# Nanobody variants against 4-oxalocrotonate tautomerase

The target is 4-oxalocrotonate tautomerase from the Terrabacteria group: MSQFVVYGRRQVLAPLRAEFSVLLQDVAVAVLGLPPDKRFHRFVLMDAEDFPTPPHRSERYTIVEVMMFSGRTVATKKAFYAELFAGVEARLGIAPNDLEIHILETPRHDWGIRGKAGDDLALAYEIER

The starting nanobody, numbered sequentially along its chain: QWQLVESGGGLVQAGGSLRLSCTASGFTFRSYFMGWYRQTAGNEREWVAFILFVGTKYYADSVKGRFTISRDNAKNTVYLQMNSLKPEDTAVYYCAARDLLYGSSRDYWGQGTPVTVSS

The predicted pose of the binder on its target:
Amino acid sequence: MSQFVVYGRRQVLAPLRAEFSVLLQDVAVAVLGLPPDKRFHRFVLMDAEDFPTPPHRSERYTIVEVMMFSGRTVATKKAFYAELFAGVEARLGIAPNDLEIHILETPRHDWGIRGKAGDDLALAYEIER
Amino acid sequence: QWQLVESGGGLVQAGGSLRLSCTASGFTFRSYFMGWYRQTAGNEREWVAFILFVGTKYYADSVKGRFTISRDNAKNTVYLQMNSLKPEDTAVYYCAARDLLYGSSRDYWGQGTPVTVSS
């Protein structure tokens, strides 16, 4: 199971969110091994007063937060960052200086999914890569 | 207008090596996933290798350990290094650019470069 939240300025993200979601899904499926038919994405669109940013970042500053089951290797996570930085810049015009990516992994038993603890679920995909 | 131009094909003895190149123009190369496919007469086109935006790579089981895909975004070029070639690698090789991994993708295809591996 993986949950994705994208935070950023309304004026920047609103026109980009459909393409962002497609790109994020493609990279996550290819690199993290997520099921291609499941997309759990949320966009948090903020006005300027809700999202103060440091002076060296632009109004395009964007945060991608990923919550997922533990088990991916360090190499897999680094590949995910590299591909997402490159893809987001190339397709969406958000430079690496304006993109931050946070992965939060937790054990399966820290998840409640469809009425069960996460370690009681049968999964259709491999977590360890 | 867009273009993908393959080169580097030819005739080679079994056990030999070839390096294919595919140069793109007319679209933003670095924003596409790139792949190599191959086709023999009377058969469906077969996926060979795939590379994401920077360097994450995937291979068909039949070529793992023998073929290496790479890309140079500054030169708008994708490569396929083919080592330890076998007669069954004989095919026309196509490079492709895809904007989506899943769902309906707008794909660009090269015209192909023939590779013949003799015994």

All structures and binding changes here are a model's predictions, not measurements.

## Step 1: Arg30 to Trp and Leu52 to Arg

Predicted affinity after these mutations stands far below that of the starting design. Originally, binder Arg30 in CDR1 rests on target Ala90, and Leu52 in CDR2 on target Ala30 and Glu83. The variant cannot be placed reliably, so the cause is unclear, and the start remains the current lead.

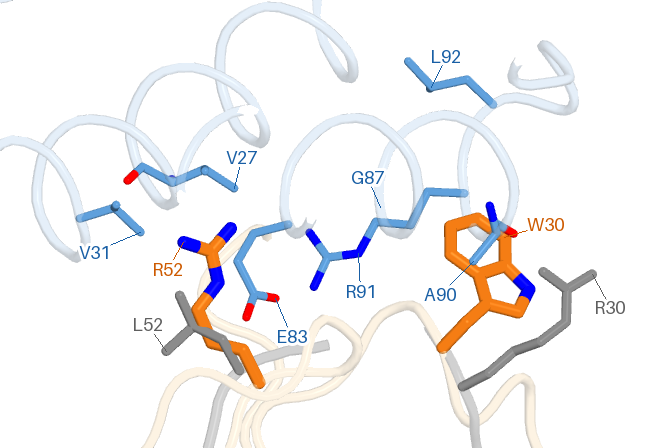
Arg30 to Trp and Leu52 to Arg overlaid on the starting pose near target Glu83 and Ala90, with old side chains gray, new ones orange and target residues blue. In every panel, a dashed line is a polar contact in that particular model; the text goes by what most predictions agree on, which may be fewer bonds.

## Step 2: Arg30 to Tyr

Modelled binding after Arg30 to Tyr is far worse than the current lead's. The pose is again uncertain, but this single mutation suggests that arginine's flexibility or charge suits the spot beside target Ala90 better than a ring.

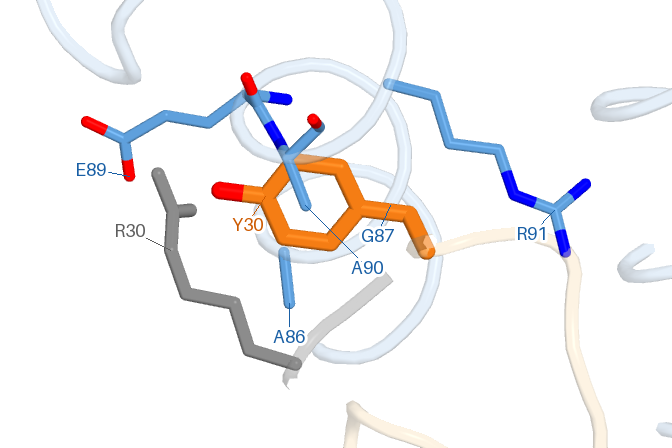
Arg30 to Tyr overlaid on the earlier pose, near target Glu89 and Ala90.

## Step 3: Arg98 to Trp and Leu101 to Tyr

This CDR3 variant is expected to lose much of its affinity. In the current lead, Arg98 only grazes target Arg91, while Leu101 meets target Asp26 through packing and a backbone hydrogen bond. Without a dependable new pose, neither aromatic can be singled out.

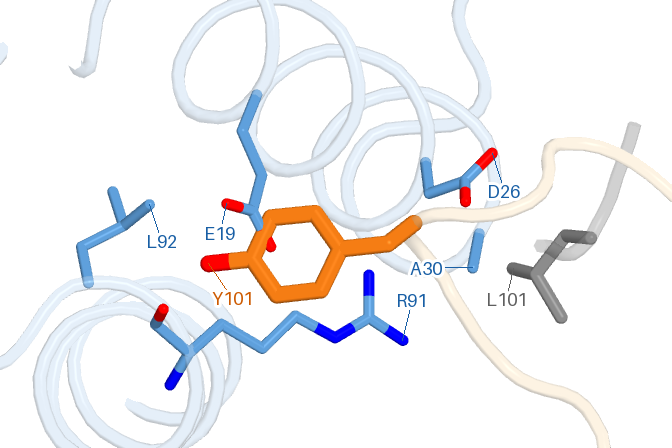
Leu101 to Tyr overlaid on the earlier pose, near target Asp26 and Ala30.

## Step 4: Leu52 to Tyr and Phe53 to Tyr

Introduced into CDR2, these mutations are a large predicted setback. Tyr52 adds hydrogen bonds to target Asp26 and Val27, but Tyr53 loses phenylalanine's contact with target Arg91, and binder Ser31 loses its backbone bond there. The new bonds may not repay the cost of accommodating extra bulk and two hydroxyls.

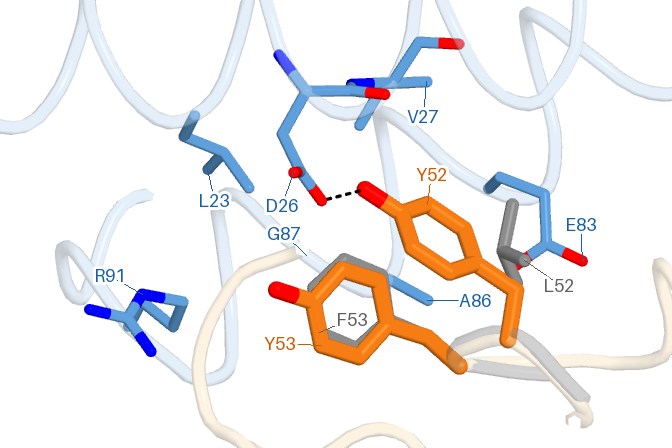
Leu52 to Tyr and Phe53 to Tyr among target Leu23, Asp26, Val27 and Arg91.

## Step 5: Gly55 to Arg and Leu101 to His

Computed affinity after this pair stands about level with the current lead's. Arg55 in CDR2 keeps the backbone hydrogen bond to target Glu83, which needs no particular side chain. His101 trades target Asp26 for packing against Val22. Neither mutation is kept.

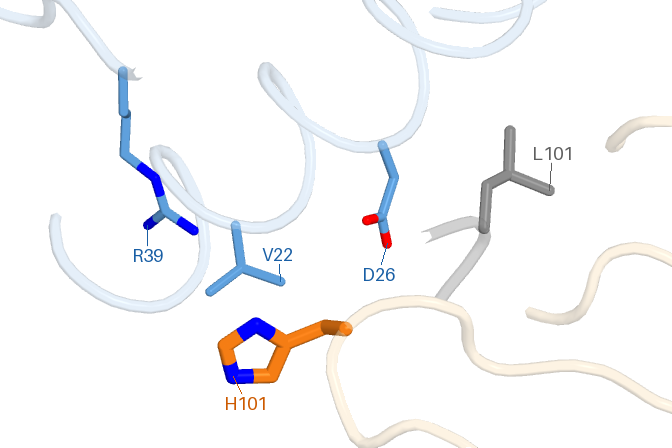
Leu101 to His near target Val22 and Asp26, with the old binder overlaid on the new pose.

## Step 6: Phe33 to Gln and Tyr102 to Asn

Predicted binding with these mutations is far worse than the current lead's. Phe33 in CDR1 ordinarily lies against target Asp26, and Tyr102 in CDR3 against target Val29 and Pro36. Small amides probably cannot replace those broad rings, though no trustworthy pose confirms this.

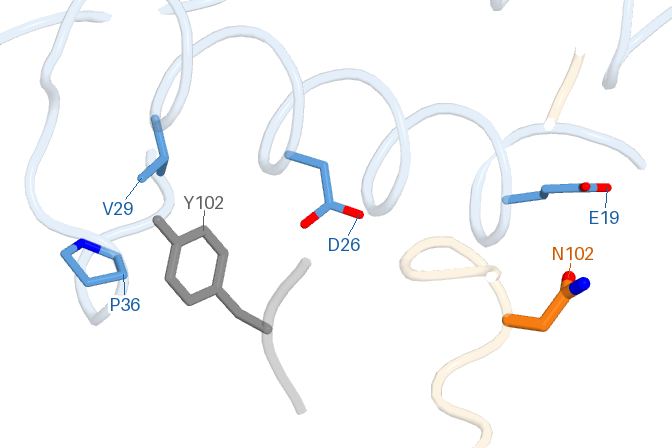
Tyr102 to Asn overlaid on the earlier pose, near target Val29 and Pro36.

## Step 7: Val54 to Trp and Thr56 to Glu

This CDR2 variant is predicted to lose affinity heavily. Both original residues pack against and hydrogen-bond to target Glu83. The new placement is unresolved, but tryptophan may crowd the helix, and glutamate may repel the target's carboxylate.

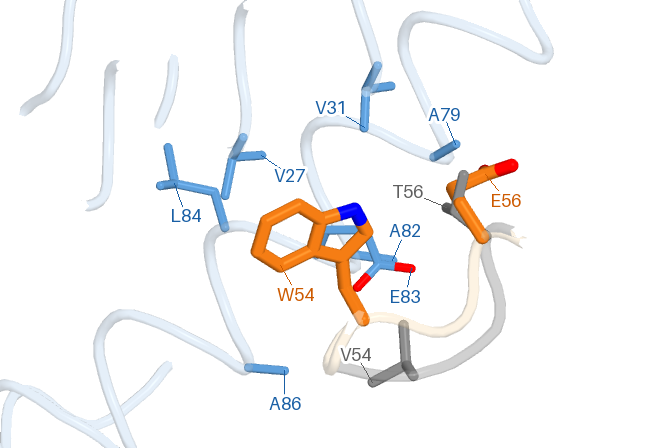
Val54 to Trp and Thr56 to Glu overlaid on the earlier pose, near target Ala82 and Glu83.

## Step 8: Phe33 to Asp

On its own, Phe33 to Asp is a major setback for modelled binding. No convincing complex emerges. A plausible reason is that the mutation removes a packing ring and puts a negative charge beside target Asp26.

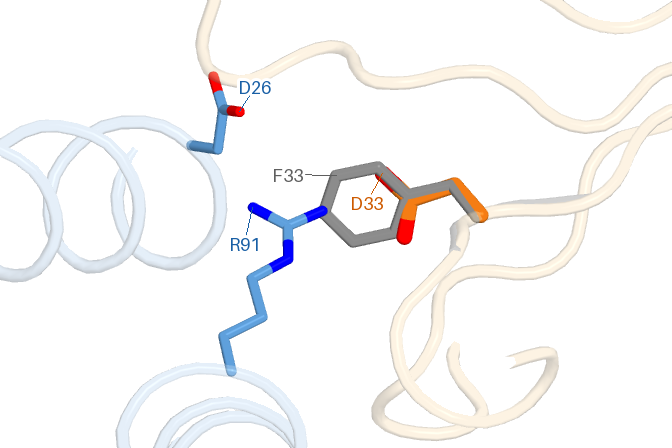
Phe33 to Asp overlaid on the earlier pose, near target Asp26 and Arg91.

## Step 9: Val54 to Ala

Predicted affinity after Val54 to Ala stands above the current lead's. Alanine preserves the contacts with target Ala82 and Glu83, and binder Phe53 now reaches target Ala86, although binder Leu52 leaves target Ala30. The smaller side chain may let CDR2 settle more comfortably against the helix. This variant becomes the current lead.

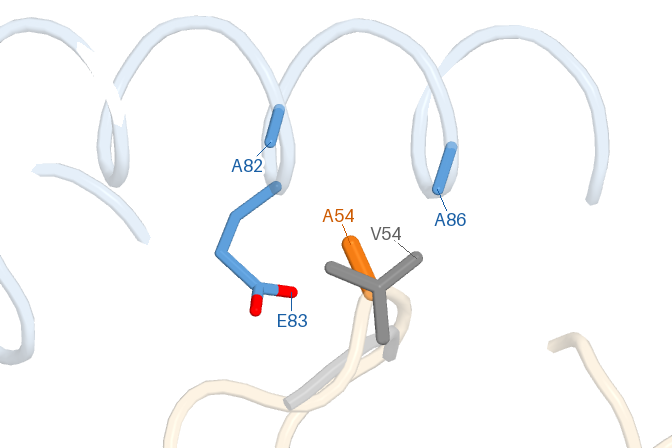
Val54 to Ala beside target Ala82, Glu83 and Ala86.

## Step 10: Ser31 to Asn and Thr56 to Arg

Computed binding after these mutations is worse than the current lead's. Asn31 in CDR1 adds packing against target Arg91. Arg56 reaches target Ala79 but gives up threonine's side-chain hydrogen bond to Glu83, so an opposite charge does not guarantee a salt bridge. Either mutation could be responsible.

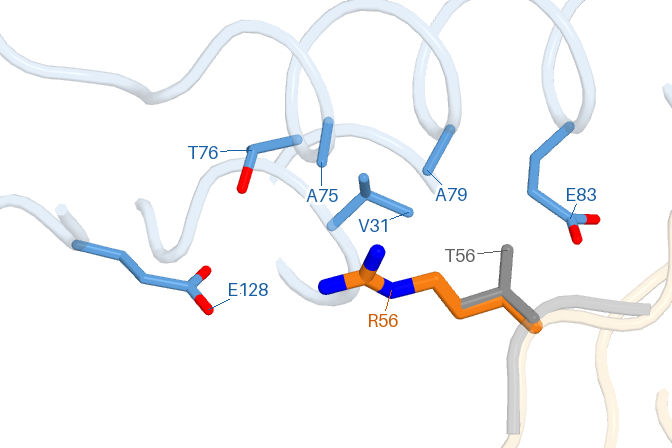
Thr56 to Arg near target Ala79 and Glu83.

## Step 11: Ser31 to Asp and Leu101 to Lys

The variant with these two charges is expected to lose affinity. Asp31 shifts its packing from target Ala90 to Arg91, and Lys101 from target Asp26 and Ala30 to Val22. Binder Asp99 also loses its backbone bond to target Arg91, and binder Tyr102 leaves target Val29, suggesting that CDR3 sits less well.

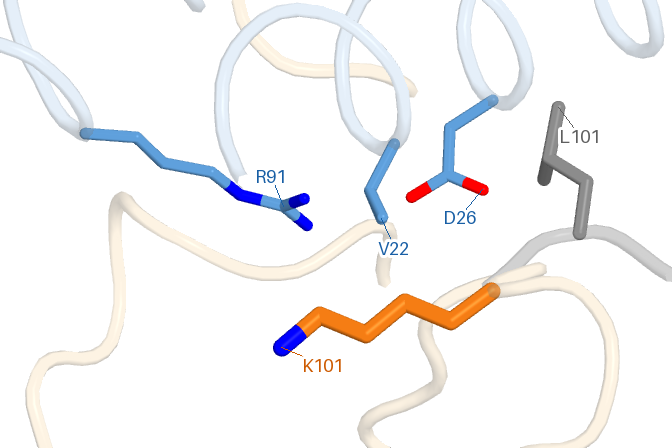
Leu101 to Lys near target Val22 and Asp26, with the old binder overlaid on the new pose.

## Step 12: Ser31 to Ala and Asp99 to Leu

Together, these mutations are a predicted improvement. Both positions keep their backbone bonds to target Arg91, and binder Tyr58 gains packing against target Ala30. Such similar contacts explain little, though less polar side chains may be cheaper to shield from water. Both mutations join the current lead.

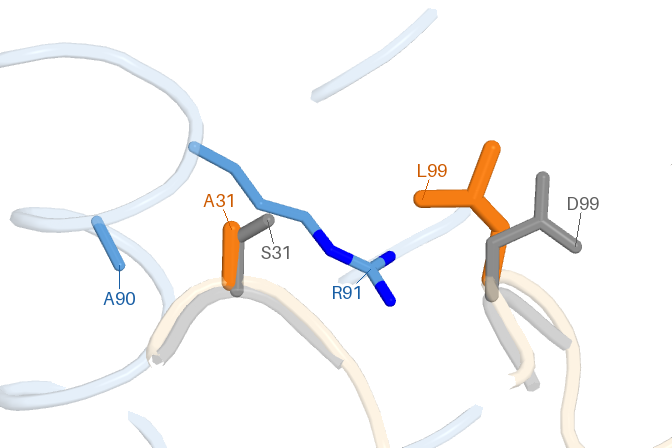
Ser31 to Ala and Asp99 to Leu beside target Ala90 and Arg91.

## Step 13: Thr56 to Tyr

Modelled affinity after Thr56 to Tyr stands roughly level with the current lead's. The ring gains target Val31 and Ala79 but forfeits the side-chain bond to Glu83, while binder Tyr58 loses its bond to target Ala30. Gains and losses seem to cancel, and Thr56 stays.

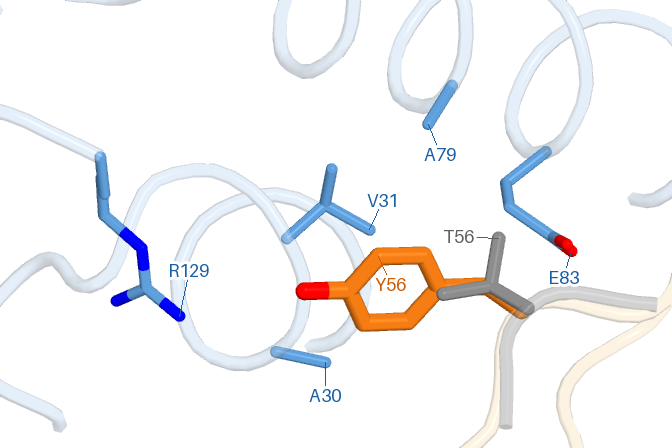
Thr56 to Tyr among target Val31, Ala79 and Glu83.

## Step 14: Phe53 to Leu and Tyr58 to Lys

Predicted binding with this CDR2 pair is on par with the current lead's. Leu53 retains target Glu83 and Ala86 but loses Leu23, Gly87 and Arg91, while Lys58 preserves tyrosine's contacts with target Ala30. New packing by binder Phe33, Leu100 and Tyr102 may compensate. The pair is not carried forward.

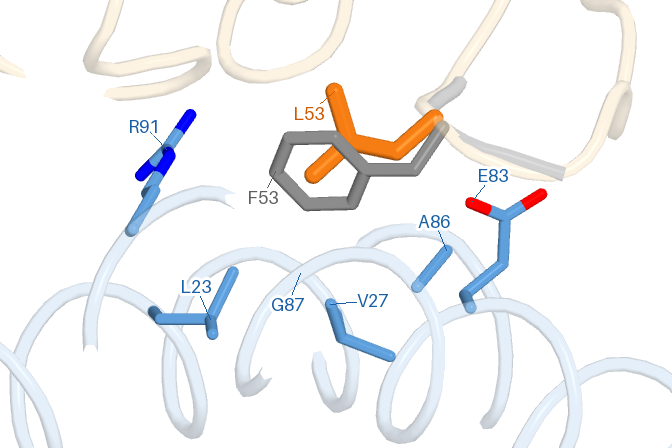
Phe53 to Leu near target Leu23, Ala86, Gly87 and Arg91.

## Step 15: Tyr58 to Lys and Arg98 to Lys

The double lysine variant is predicted to gain affinity. Lys58 keeps the hydrogen bond to the backbone of target Ala30, while packing there passes to binder Leu52. Lys98, like arginine, only brushes target Arg91. These small shifts do not reveal which mutation helps, and both enter the current lead.

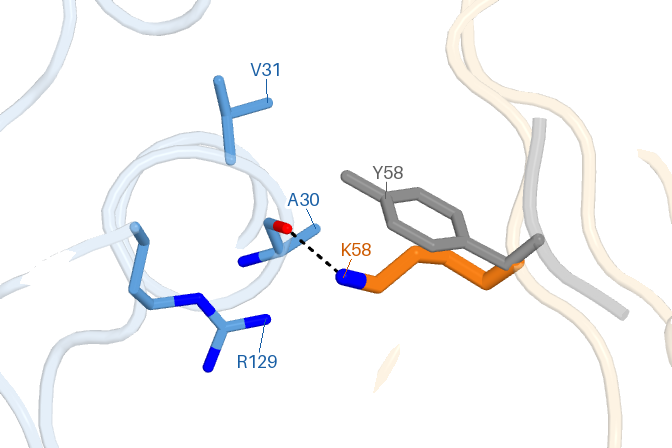
Tyr58 to Lys near target Ala30 and Val31.

## Step 16: Ala31 to Ser and Leu52 to Phe

Introduced into the current lead, this pair is a setback for computed binding. Both positions keep their partners, and CDR3 even adds packing against target Val29, Pro36 and Arg91. The contacts do not account for the decline.

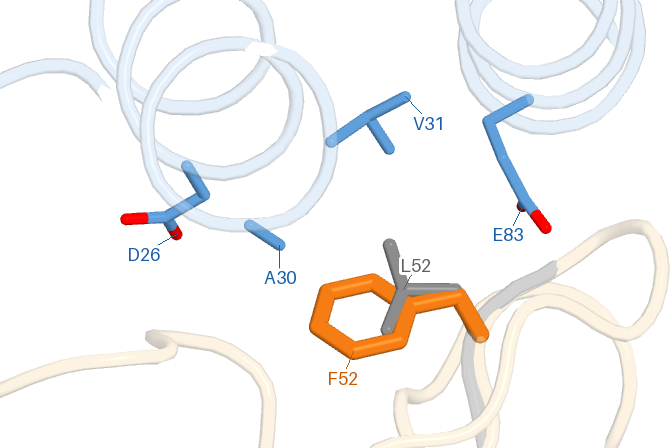
Leu52 to Phe beside target Ala30 and Glu83.

## Step 17: Phe33 to Tyr

Expected affinity after Phe33 to Tyr stands about level with the current lead's. The ring still lies on target Asp26, now hydrogen-bonding to it and touching target Arg91 too. The ring appears to matter more than the hydroxyl, and Phe33 stays.

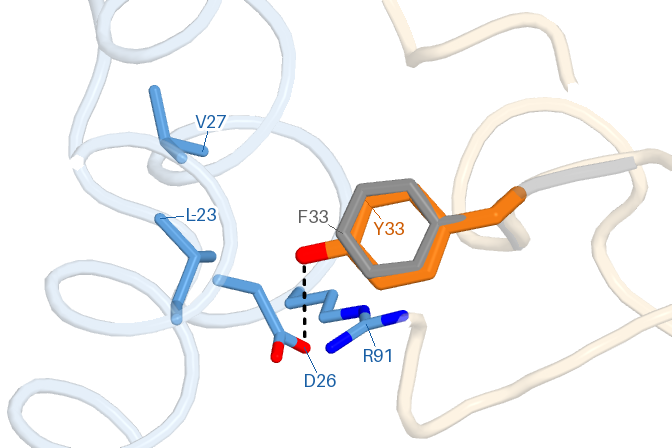
Phe33 to Tyr beside target Asp26 and Arg91.

## Step 18: Phe53 to Gly and Leu101 to Tyr

Modelled binding after these mutations is far worse than the current lead's. Gly53 keeps the backbone bond to target Glu83 but loses all packing against Leu23, Ala86, Gly87 and Arg91. Tyr101 moves its packing from target Asp26 to Val29 and Ala30. The gap at binder position 53 is a likely cause, although Tyr101 may contribute.

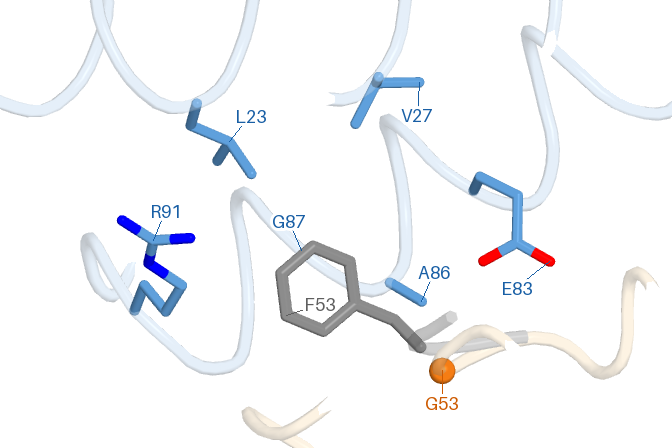
Phe53 to Gly near target Leu23, Ala86, Gly87 and Arg91.

## What this target wants from a binder

The best design comes from step 15 and carries Ser31 to Ala, Val54 to Ala, Tyr58 to Lys, Arg98 to Lys and Asp99 to Leu. It is predicted to bind far better than the start, with a confidently modelled interface.

Its sequence: QWQLVESGGGLVQAGGSLRLSCTASGFTFRAYFMGWYRQTAGNEREWVAFILFAGTKKYADSVKGRFTISRDNAKNTVYLQMNSLKPEDTAVYYCAAKLLLYGSSRDYWGQGTPVTVSS

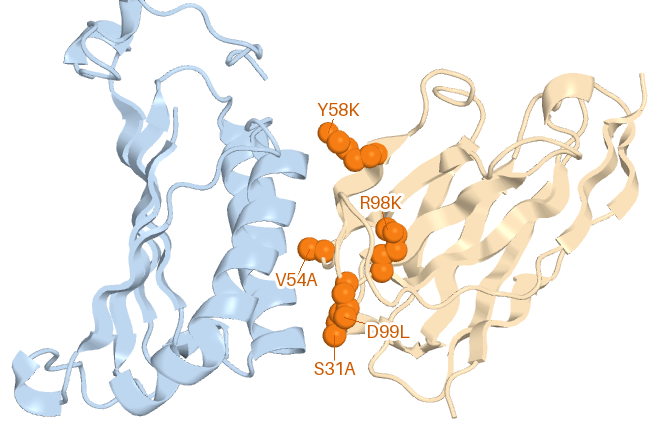
The final complex, with the target pale blue, the binder pale orange and the mutated side chains as orange spheres.

The predictions favor a binder that holds the target's helices with backbone hydrogen bonds: from binder positions 53 to 56 to target Glu83, from 31 and 99 to target Arg91, and from 101 to target Asp26.

Around these bonds, they favor a small binder residue at 54, the only gain traced to a single mutation, along with an aromatic at 33, arginine at 30 and a hydrophobic side chain at 53. Threonine and tyrosine both serve at 56. Support for binder Ala31, Leu52, Lys58, Lys98, Leu99, Leu101 and Tyr102 comes only from paired mutations.

They disfavor a ring at binder position 30 and an acid at 33. With less certainty, they also argue against larger residues at 52 or 54, glycine or tyrosine at 53, charge at 56 and tyrosine at 101. Extra contacts alone do not reliably improve predicted binding.